# Side-chain swaps in a nanobody against a Bacillus DUF1934 protein

The target was a DUF1934 domain-containing protein from Bacillus, possibly a single domain of it: MMKNGVPVQIHVHNVIQQGDDQNVIEFWTTGYYSTKDGATYIQYEEEHDFGHVKSLLKWTENELYIMRSGAVKMRQRFIEQQQTISNYETQYGTFRLATLTKSLGISTNQTDNRGTLKVHYDLNIGEEKHVHTLTIEYKEEQS

The starting binder was a nanobody of 113 residues: EVQLVESGGGVVQPGGSLRLSCVASRIKRGRMPMAWYRQTPGNQRDWLATIAFFNFRFYADSVKGRFTVSRDNAKNTVYLQMNSLRPEDTALYYCRDERSKYWGQGTLVTVSS

Predicted starting complex, target first:
């Protein structure tokens, strides 16, 4: 748990394309930010496919992990121009996720505890394909 | 609390198709996960399909390729398209709001000659 990290405000914006249909998921929440051993972490809570989850993002200069626990358990790994495979554990069983990262942009300012993550990726579960454009912004909460 | 009403059940010959509807009222479901189950006498309800928060669709192996779940948020409705029906698909079909765990009353599907 990152309850001892720096409190941050988090903005999540995800444009999801499936065929000709486009859906936008957007929300603001609060969470925690920390750094350890050259990696940066943010943690927050959100609604996901099958219910409420805790989301932990971990990144370095060239890779990002999104880890979720609660209503589902998963670990997506994003590496620019590479496909990664992960298990998606749900109440109905475990499904295989294929993530193809088309671009990964990380812009951070550690002096001000703020940053922007942008990841553009394909996500396949079975024969279902979505194209995601995910932007996550965080900044230290002001009192 | 959500209220769920299934419809579209009936009698169909093997190889036929039916589309079931599940209309939600009192609460708009939006992106909330909605699922279809079925039950034969003396057995537990079996999960069939779920349309999840991000609109991914998940299916039990027994119905993959034959059943498709979808939704129309403007109508607060979830659908189950059932193709290539078999006698073993005969059951009472339920939709379920997977967050509140509320069930509908069910709609009967009978596949017989």
């Amino acid at each position: 748990m990152m309850k001892n990290g720096v409190p941050v405000q988090i903005h999540v914006h995800n444009v999801i394309q499936q065929g000709d249909d486009q859906n936008v998921i957007e929300f603001w929440t609060t969470g925690y930010y920390s750094t350890k051993d050259g990696a940066t972490y943010i943690q927050y809570e959100e609604e996901h496919d099958f219910g409420h989850v805790k989301s932990l993002l971990k990144w370095t200069e060239n890779e990002l992990y999104i880890m979720r626990s609660g209503a589902v358990k998963m670990r997506q790994r994003f590496i620019e121009q590479q496909q990664t495979i992960s298990n998606y554990e749900t109440q109905y069983g475990t499904f295989r996720l294929a993530t193809l990262t088309k671009s990964l942009g990380i812009s951070t300012n550690q002096t001000d505890n703020r940053g922007t993550l942008k990841v553009h990726y394909d996500l396949n579960i079975g024969e279902e394909k979505h194209v995601h454009t995910l932007t996550i912004e965080y900044k230290e909460e002001q009192s | 609390e959500v209220q769920l009403v299934e419809s579209g059940g009936g009698v169909v010959q093997p190889g036929g198709s039916l589309r079931l509807s599940c209309v939600a009222s009192r609460i708009k479901r939006g992106r909330m996960p909605m699922a279809w189950y079925r039950q034969t006498p003396g057995n537990q309800r079996d999960w069939l399909a779920t349309i999840a928060f991000f609109n991914f669709r998940f299916y039990a192996d027994s119905v993959k390729g034959r059943f498709t779940v979808s939704r129309d948020n403007a109508k607060n409705t979830v659908y189950l398209q059932m193709n290539s029906l078999r006698p073993e698909d005969t059951a009472l079909y339920y939709c379920r709001d997977e967050r509140s765990k509320y069930w509908g009353q069910g709609t009967l599907v009978t596949v017989s000659s």

The site combined target strands bearing Ile16, Ile25, Tyr88, Phe95 and Ile125 with loops bearing Asp49, Phe50 and Tyr92. The nanobody met it mainly through CDR2, its second antigen-binding loop.

Numbering runs sequentially along each chain, and residues belong to the binder unless assigned to the target. All structures were modeled, so every effect on binding is a prediction, not a measurement.

## Thr50 to Tyr and Asn55 to Leu

Swapping Thr50 to Tyr and Asn55 to Leu, both in CDR2, gave a predicted worse binder. Tyr50 still lay against target Phe50 and Tyr92 but lacked threonine's hydrogen bond to the latter, while Leu55 met target Asp21. Phe53 lost its backbone bond to target Asp49, suggesting that added bulk displaced the loop.

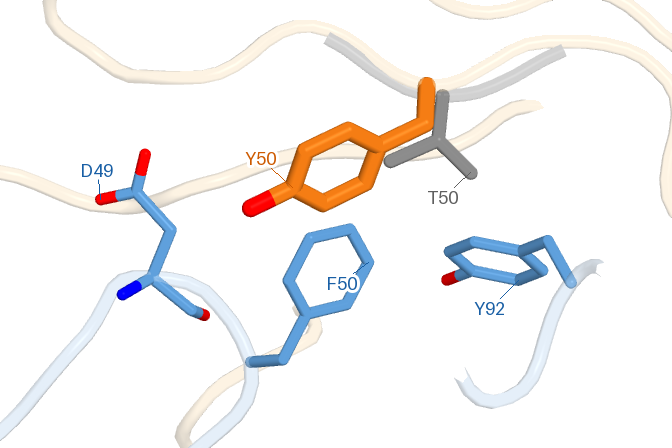
Thr50 to Tyr beside target Asp49, Phe50 and Tyr92, with the old side chain gray, the new one orange and target residues blue. Dashes in these pictures mark polar contacts in a single prediction; the text follows the consensus of the predictions, so the two can differ.

## Ala52 to Glu and Phe53 to Tyr

With CDR2 swaps Ala52 to Glu and Phe53 to Tyr, binding was computed to be far looser than the incumbent's. The original pair had covered target His48, Asp49 and Phe50. The candidate had no reliable docked position, so contacts could not explain the loss.

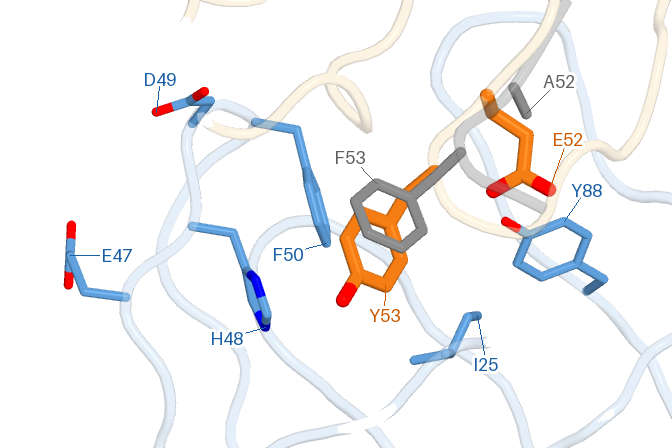
Ala52 to Glu and Phe53 to Tyr near target His48, Asp49 and Phe50.

## Ala52 to Glu and Phe53 to Ser

In the variant with Ala52 to Glu and Phe53 to Ser, predicted recognition was better, and it became the incumbent. Glu52 hydrogen-bonded to target Tyr88, despite the like charge of target Asp49 nearby. Ser53 traded aromatic packing for an additional hydrogen bond to that aspartate. Since the preceding candidate also carried Glu52, serine evidently suited this neighbor much better than tyrosine, perhaps by leaving it room.

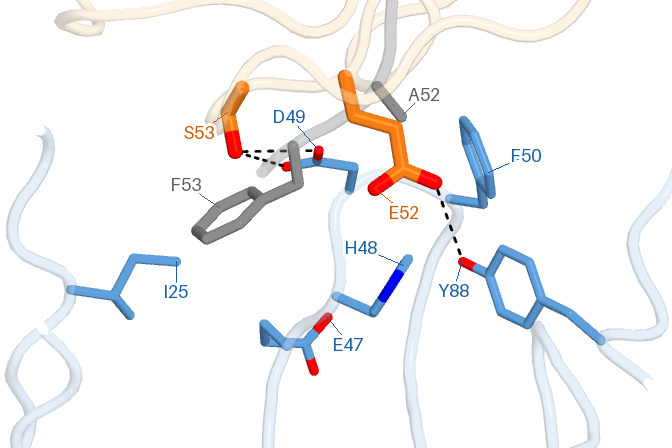
Ala52 to Glu and Phe53 to Ser near target Asp49, Phe50 and Tyr88.

## Phe58 to Val and Glu98 to Asp

In the presence of Phe58 to Val and Glu98 to Asp, modeled binding appeared greatly diminished. Phe58 in CDR2 had rested on target Tyr88, Phe95 and Ile125, while Glu98 in CDR3 had touched target Phe50 and hydrogen-bonded to target Tyr92. Both side chains shrank, but no credible complex emerged to show what went missing.

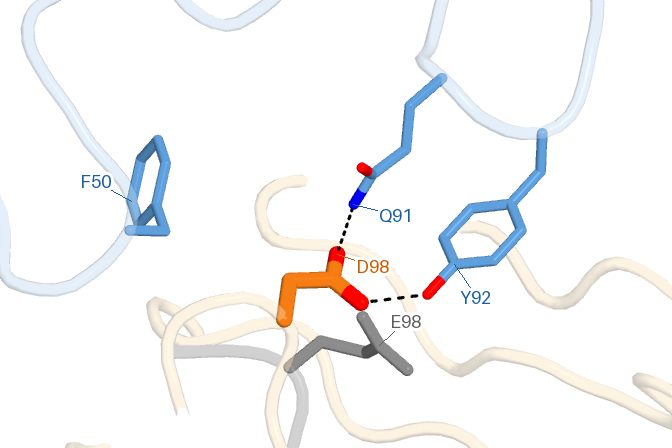
Glu98 to Asp beside target Phe50, Gln91 and Tyr92.

## Thr50 to Leu and Ser53 to His

Relative to the incumbent, Thr50 to Leu with Ser53 to His was predicted to disfavor complex formation. Leu50 preserved the packing but had no hydroxyl to offer target Tyr92. His53 kept both hydrogen bonds to target Asp49, making the missing hydroxyl a plausible, though unisolated, cause.

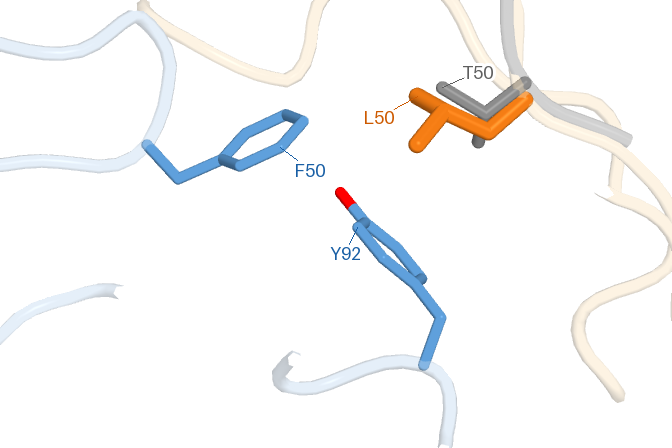
Thr50 to Leu beside target Phe50 and Tyr92.

## Arg31 to Tyr and Tyr59 to Ile

Arg31 to Tyr with Tyr59 to Ile made a worse binder in the model. Arg31 in CDR1 had formed a salt bridge with target Asp21 and a hydrogen bond with target Asn23, whereas tyrosine merely leaned on the asparagine. Tyr59 in CDR2 had only grazed target Phe95, and isoleucine made no lasting contact. Neighboring Phe58 also lost target Ile125.

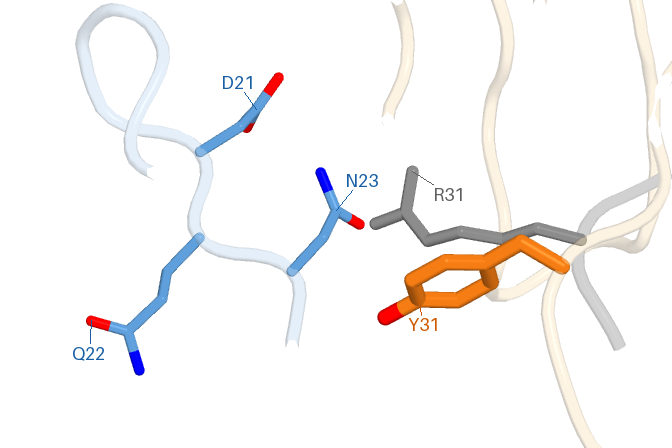
Arg31 to Tyr near target Asp21 and Asn23.

## Arg31 to Lys and Phe54 to Lys

The candidate with Arg31 to Lys and Phe54 to Lys was expected to bind more tightly than the incumbent, and replaced it. Lys31 kept the hydrogen bond to target Asn23 without the salt bridge. In CDR2, Lys54 lay on target Ile16 and Ile25 as phenylalanine had, presumably through its methylene chain. With nothing new formed, the contacts left the gain unexplained.

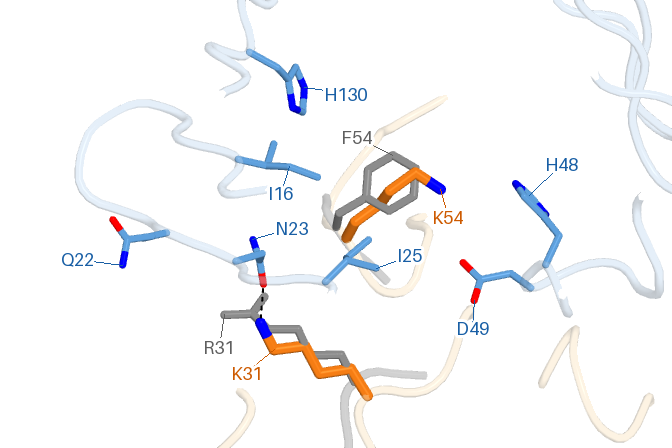
Arg31 to Lys and Phe54 to Lys near target Ile16, Asn23 and Ile25.

## Ser53 to Arg

In the Ser53 to Arg variant, predicted recognition was essentially unchanged, and serine stayed. Arginine kept the backbone bond to target Asp49 and replaced the side-chain hydrogen bond with packing and a salt bridge. The cost of desolvating and ordering a long, charged side chain may have canceled any benefit.

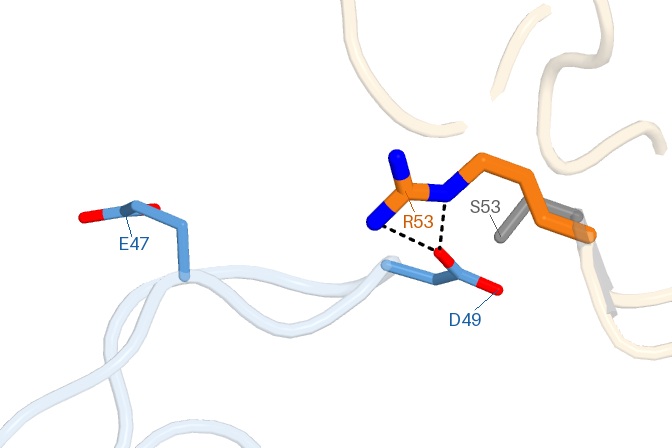
Ser53 to Arg near target Glu47 and Asp49.

## Phe58 to Val

With Phe58 to Val alone, computed binding appeared unaffected, and the incumbent stood. Valine retained target Phe95 but no longer reached target Tyr88 or Ile125. This tolerance suggested that the earlier large loss involved Asp98 or the pairing, although the background had since changed.

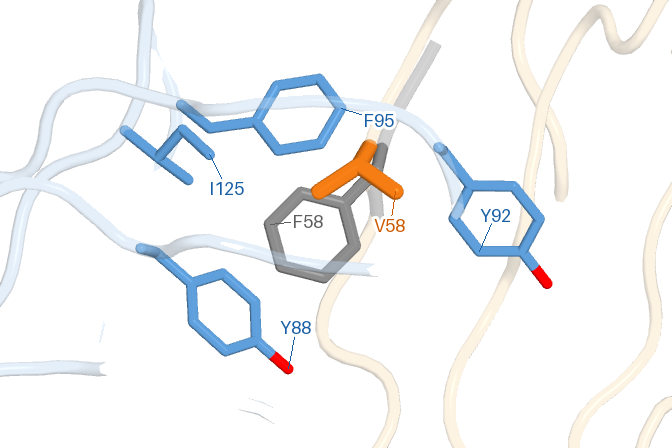
Phe58 to Val among target Tyr88, Phe95 and Ile125.

## Pro33 to Ala and Phe56 to Met

Compared with the incumbent, Pro33 to Ala with Phe56 to Met was predicted to favor the complex, and both were kept. Ala33 in CDR1 touched target Asp49 as proline had. Met56 in CDR2 retained target Leu123 and exchanged target His130 for Ile125. A flexible chain may have fitted this aliphatic patch better, but neither swap was tested alone. The gain came even though Glu52 lost its bond to target Tyr88.

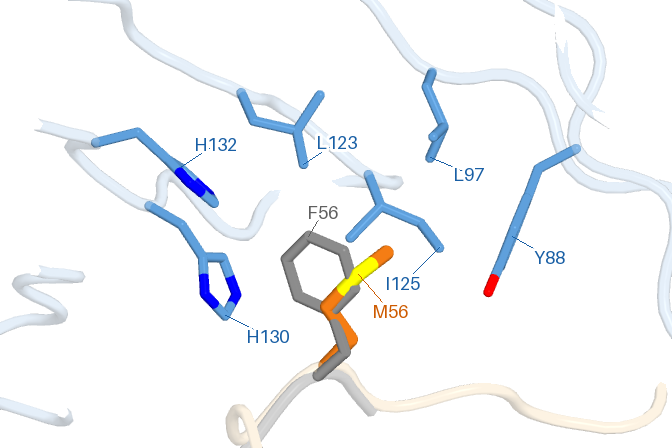
Phe56 to Met near target Leu123, Ile125 and His130.

## Lys31 to Arg and Glu98 to Asp

Lys31 to Arg with Glu98 to Asp yielded a predicted poorer binder. Position 31 left target Asn23 for a salt bridge with target Glu46, and Asp98 hydrogen-bonded to target Gln91 as well as Tyr92. However, Thr50 lost its bond to that tyrosine, and Arg99 its salt bridge with target Asp49. The new contacts may have displaced more valuable ones.

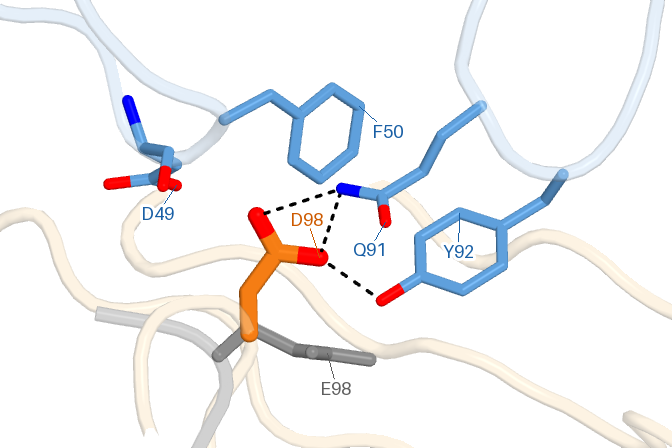
Glu98 to Asp near target Asp49, Gln91 and Tyr92.

## Asn55 to Gly

Asn55 to Gly left expected affinity on par with the incumbent's and was not adopted. Both residues only brushed the surface around target Gln18 and His130, so the side chain probably contributed little.

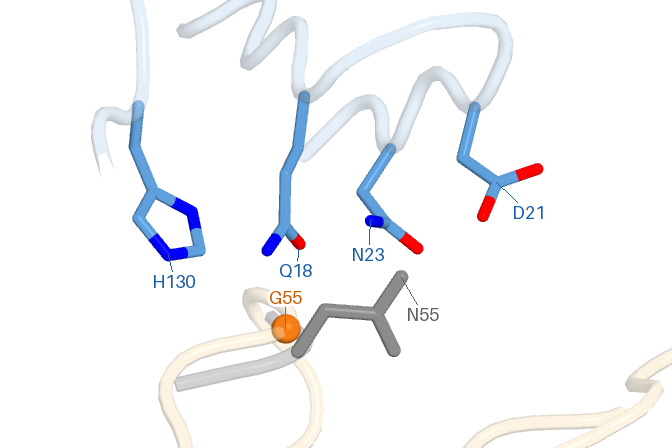
Asn55 to Gly near target Gln18, Asp21 and His130.

## Lys54 to Arg and Asn55 to Arg

In the variant with Lys54 to Arg and Asn55 to Arg, modeled recognition was poorer. Arg54 kept both target isoleucines and hydrogen-bonded to target His48, but approached the positive charge of target Arg68. Arg55 remained peripheral. Repulsion may have contributed, as may the loss of Arg99's salt bridge to target Asp49.

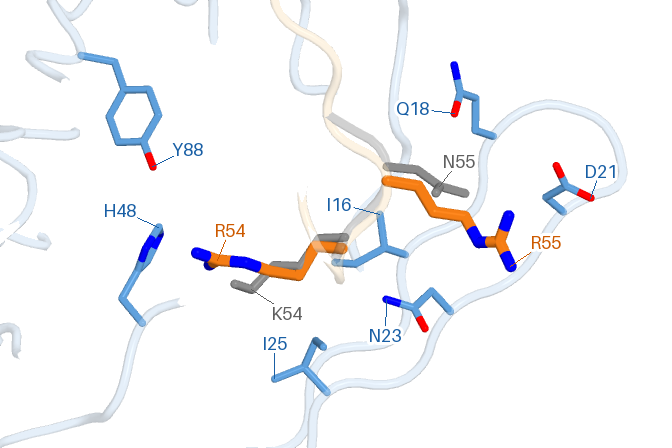
Lys54 to Arg and Asn55 to Arg near target Ile16, Asp21, Ile25 and His48.

## Thr50 to Lys

In the presence of Thr50 to Lys, predicted binding fell sharply. No dependable binding geometry was found. Threonine had nestled against target Phe50 and Tyr92, where a long, charged side chain was probably hard to accommodate.

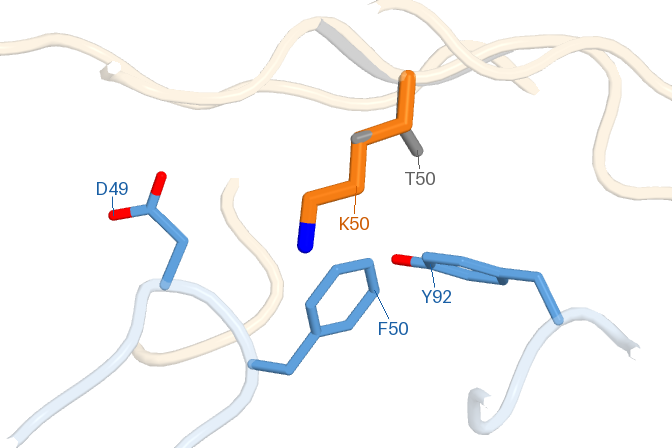
Thr50 to Lys beside target Asp49, Phe50 and Tyr92.

## Phe58 to Leu

Relative to the incumbent, Phe58 to Leu was computed to favor association, and it was carried forward. Leucine retained target Tyr88 and Phe95 and exchanged target Ile125 for Tyr92, while Glu52 regained its hydrogen bond to target Tyr88. Longer than valine and smaller than phenylalanine, leucine seemed to fit these rings best.

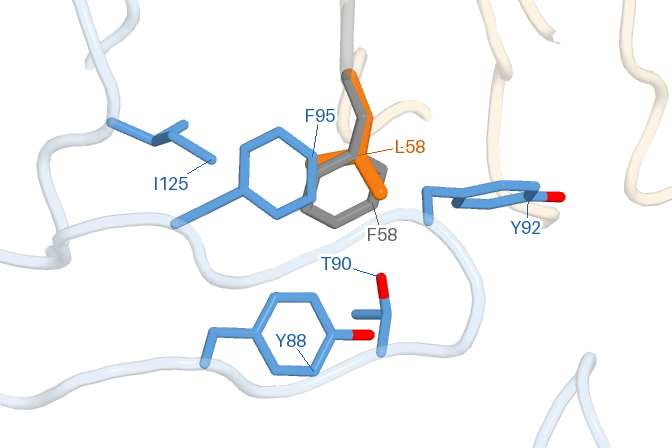
Phe58 to Leu among target Tyr88, Tyr92 and Phe95.

## Ser53 to His and Arg57 to Asn

Ser53 to His with Arg57 to Asn produced a far worse binder by prediction. His53 maintained the bonds to target Asp49, and Asn57 in CDR2 added a hydrogen bond to target Glu128, which arginine had simply rested against. Lys54 came near target Arg68, but the contacts hardly accounted for so large a loss.

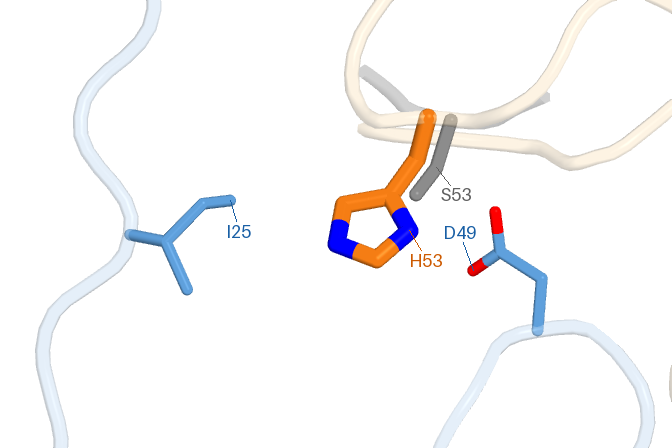
Ser53 to His near target Ile25 and Asp49.

## The resulting design

The best design overall had this sequence: EVQLVESGGGVVQPGGSLRLSCVASRIKRGKMAMAWYRQTPGNQRDWLATIESKNMRLYADSVKGRFTVSRDNAKNTVYLQMNSLRPEDTALYYCRDERSKYWGQGTLVTVSS

It carried Lys31, Ala33, Glu52, Ser53, Lys54, Met56 and Leu58. Its interface was modeled with confidence, and its predicted binding was far better than that of the starting nanobody.

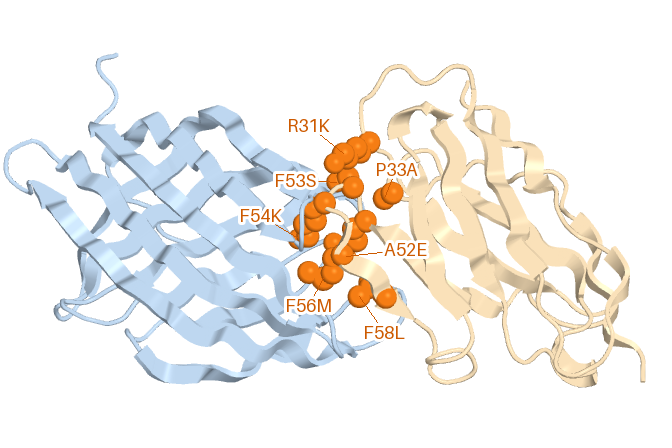
The final complex, with the target pale blue, the binder pale orange and the changed side chains as orange spheres.

## What the target wanted from a binder

The predictions favored a close fit around target Phe50, Tyr88, Tyr92 and Phe95. Small, hydroxyl-bearing Thr50 and the longer Glu98 both hydrogen-bonded to target Tyr92, Glu52 bonded to target Tyr88, and framework Trp47 and medium-sized Leu58 supplied hydrophobic packing. Target Asp49 was served by small, polar Ser53 and positively charged Arg99.

Toward the edges, the favored design placed flexible Lys54 and Met56 on the target's isoleucines and Lys31 on target Asn23, although each arrived in a paired swap. Position 55 tolerated losing its side chain.

The predictions argued most clearly against lysine at 50 and against tyrosine at 53 beside Glu52. On evidence from paired swaps only, they also disfavored other large residues at 50, histidine at 53, arginine at 54 and aspartate at 98. Extra hydrogen bonds or salt bridges did not reliably improve predicted binding.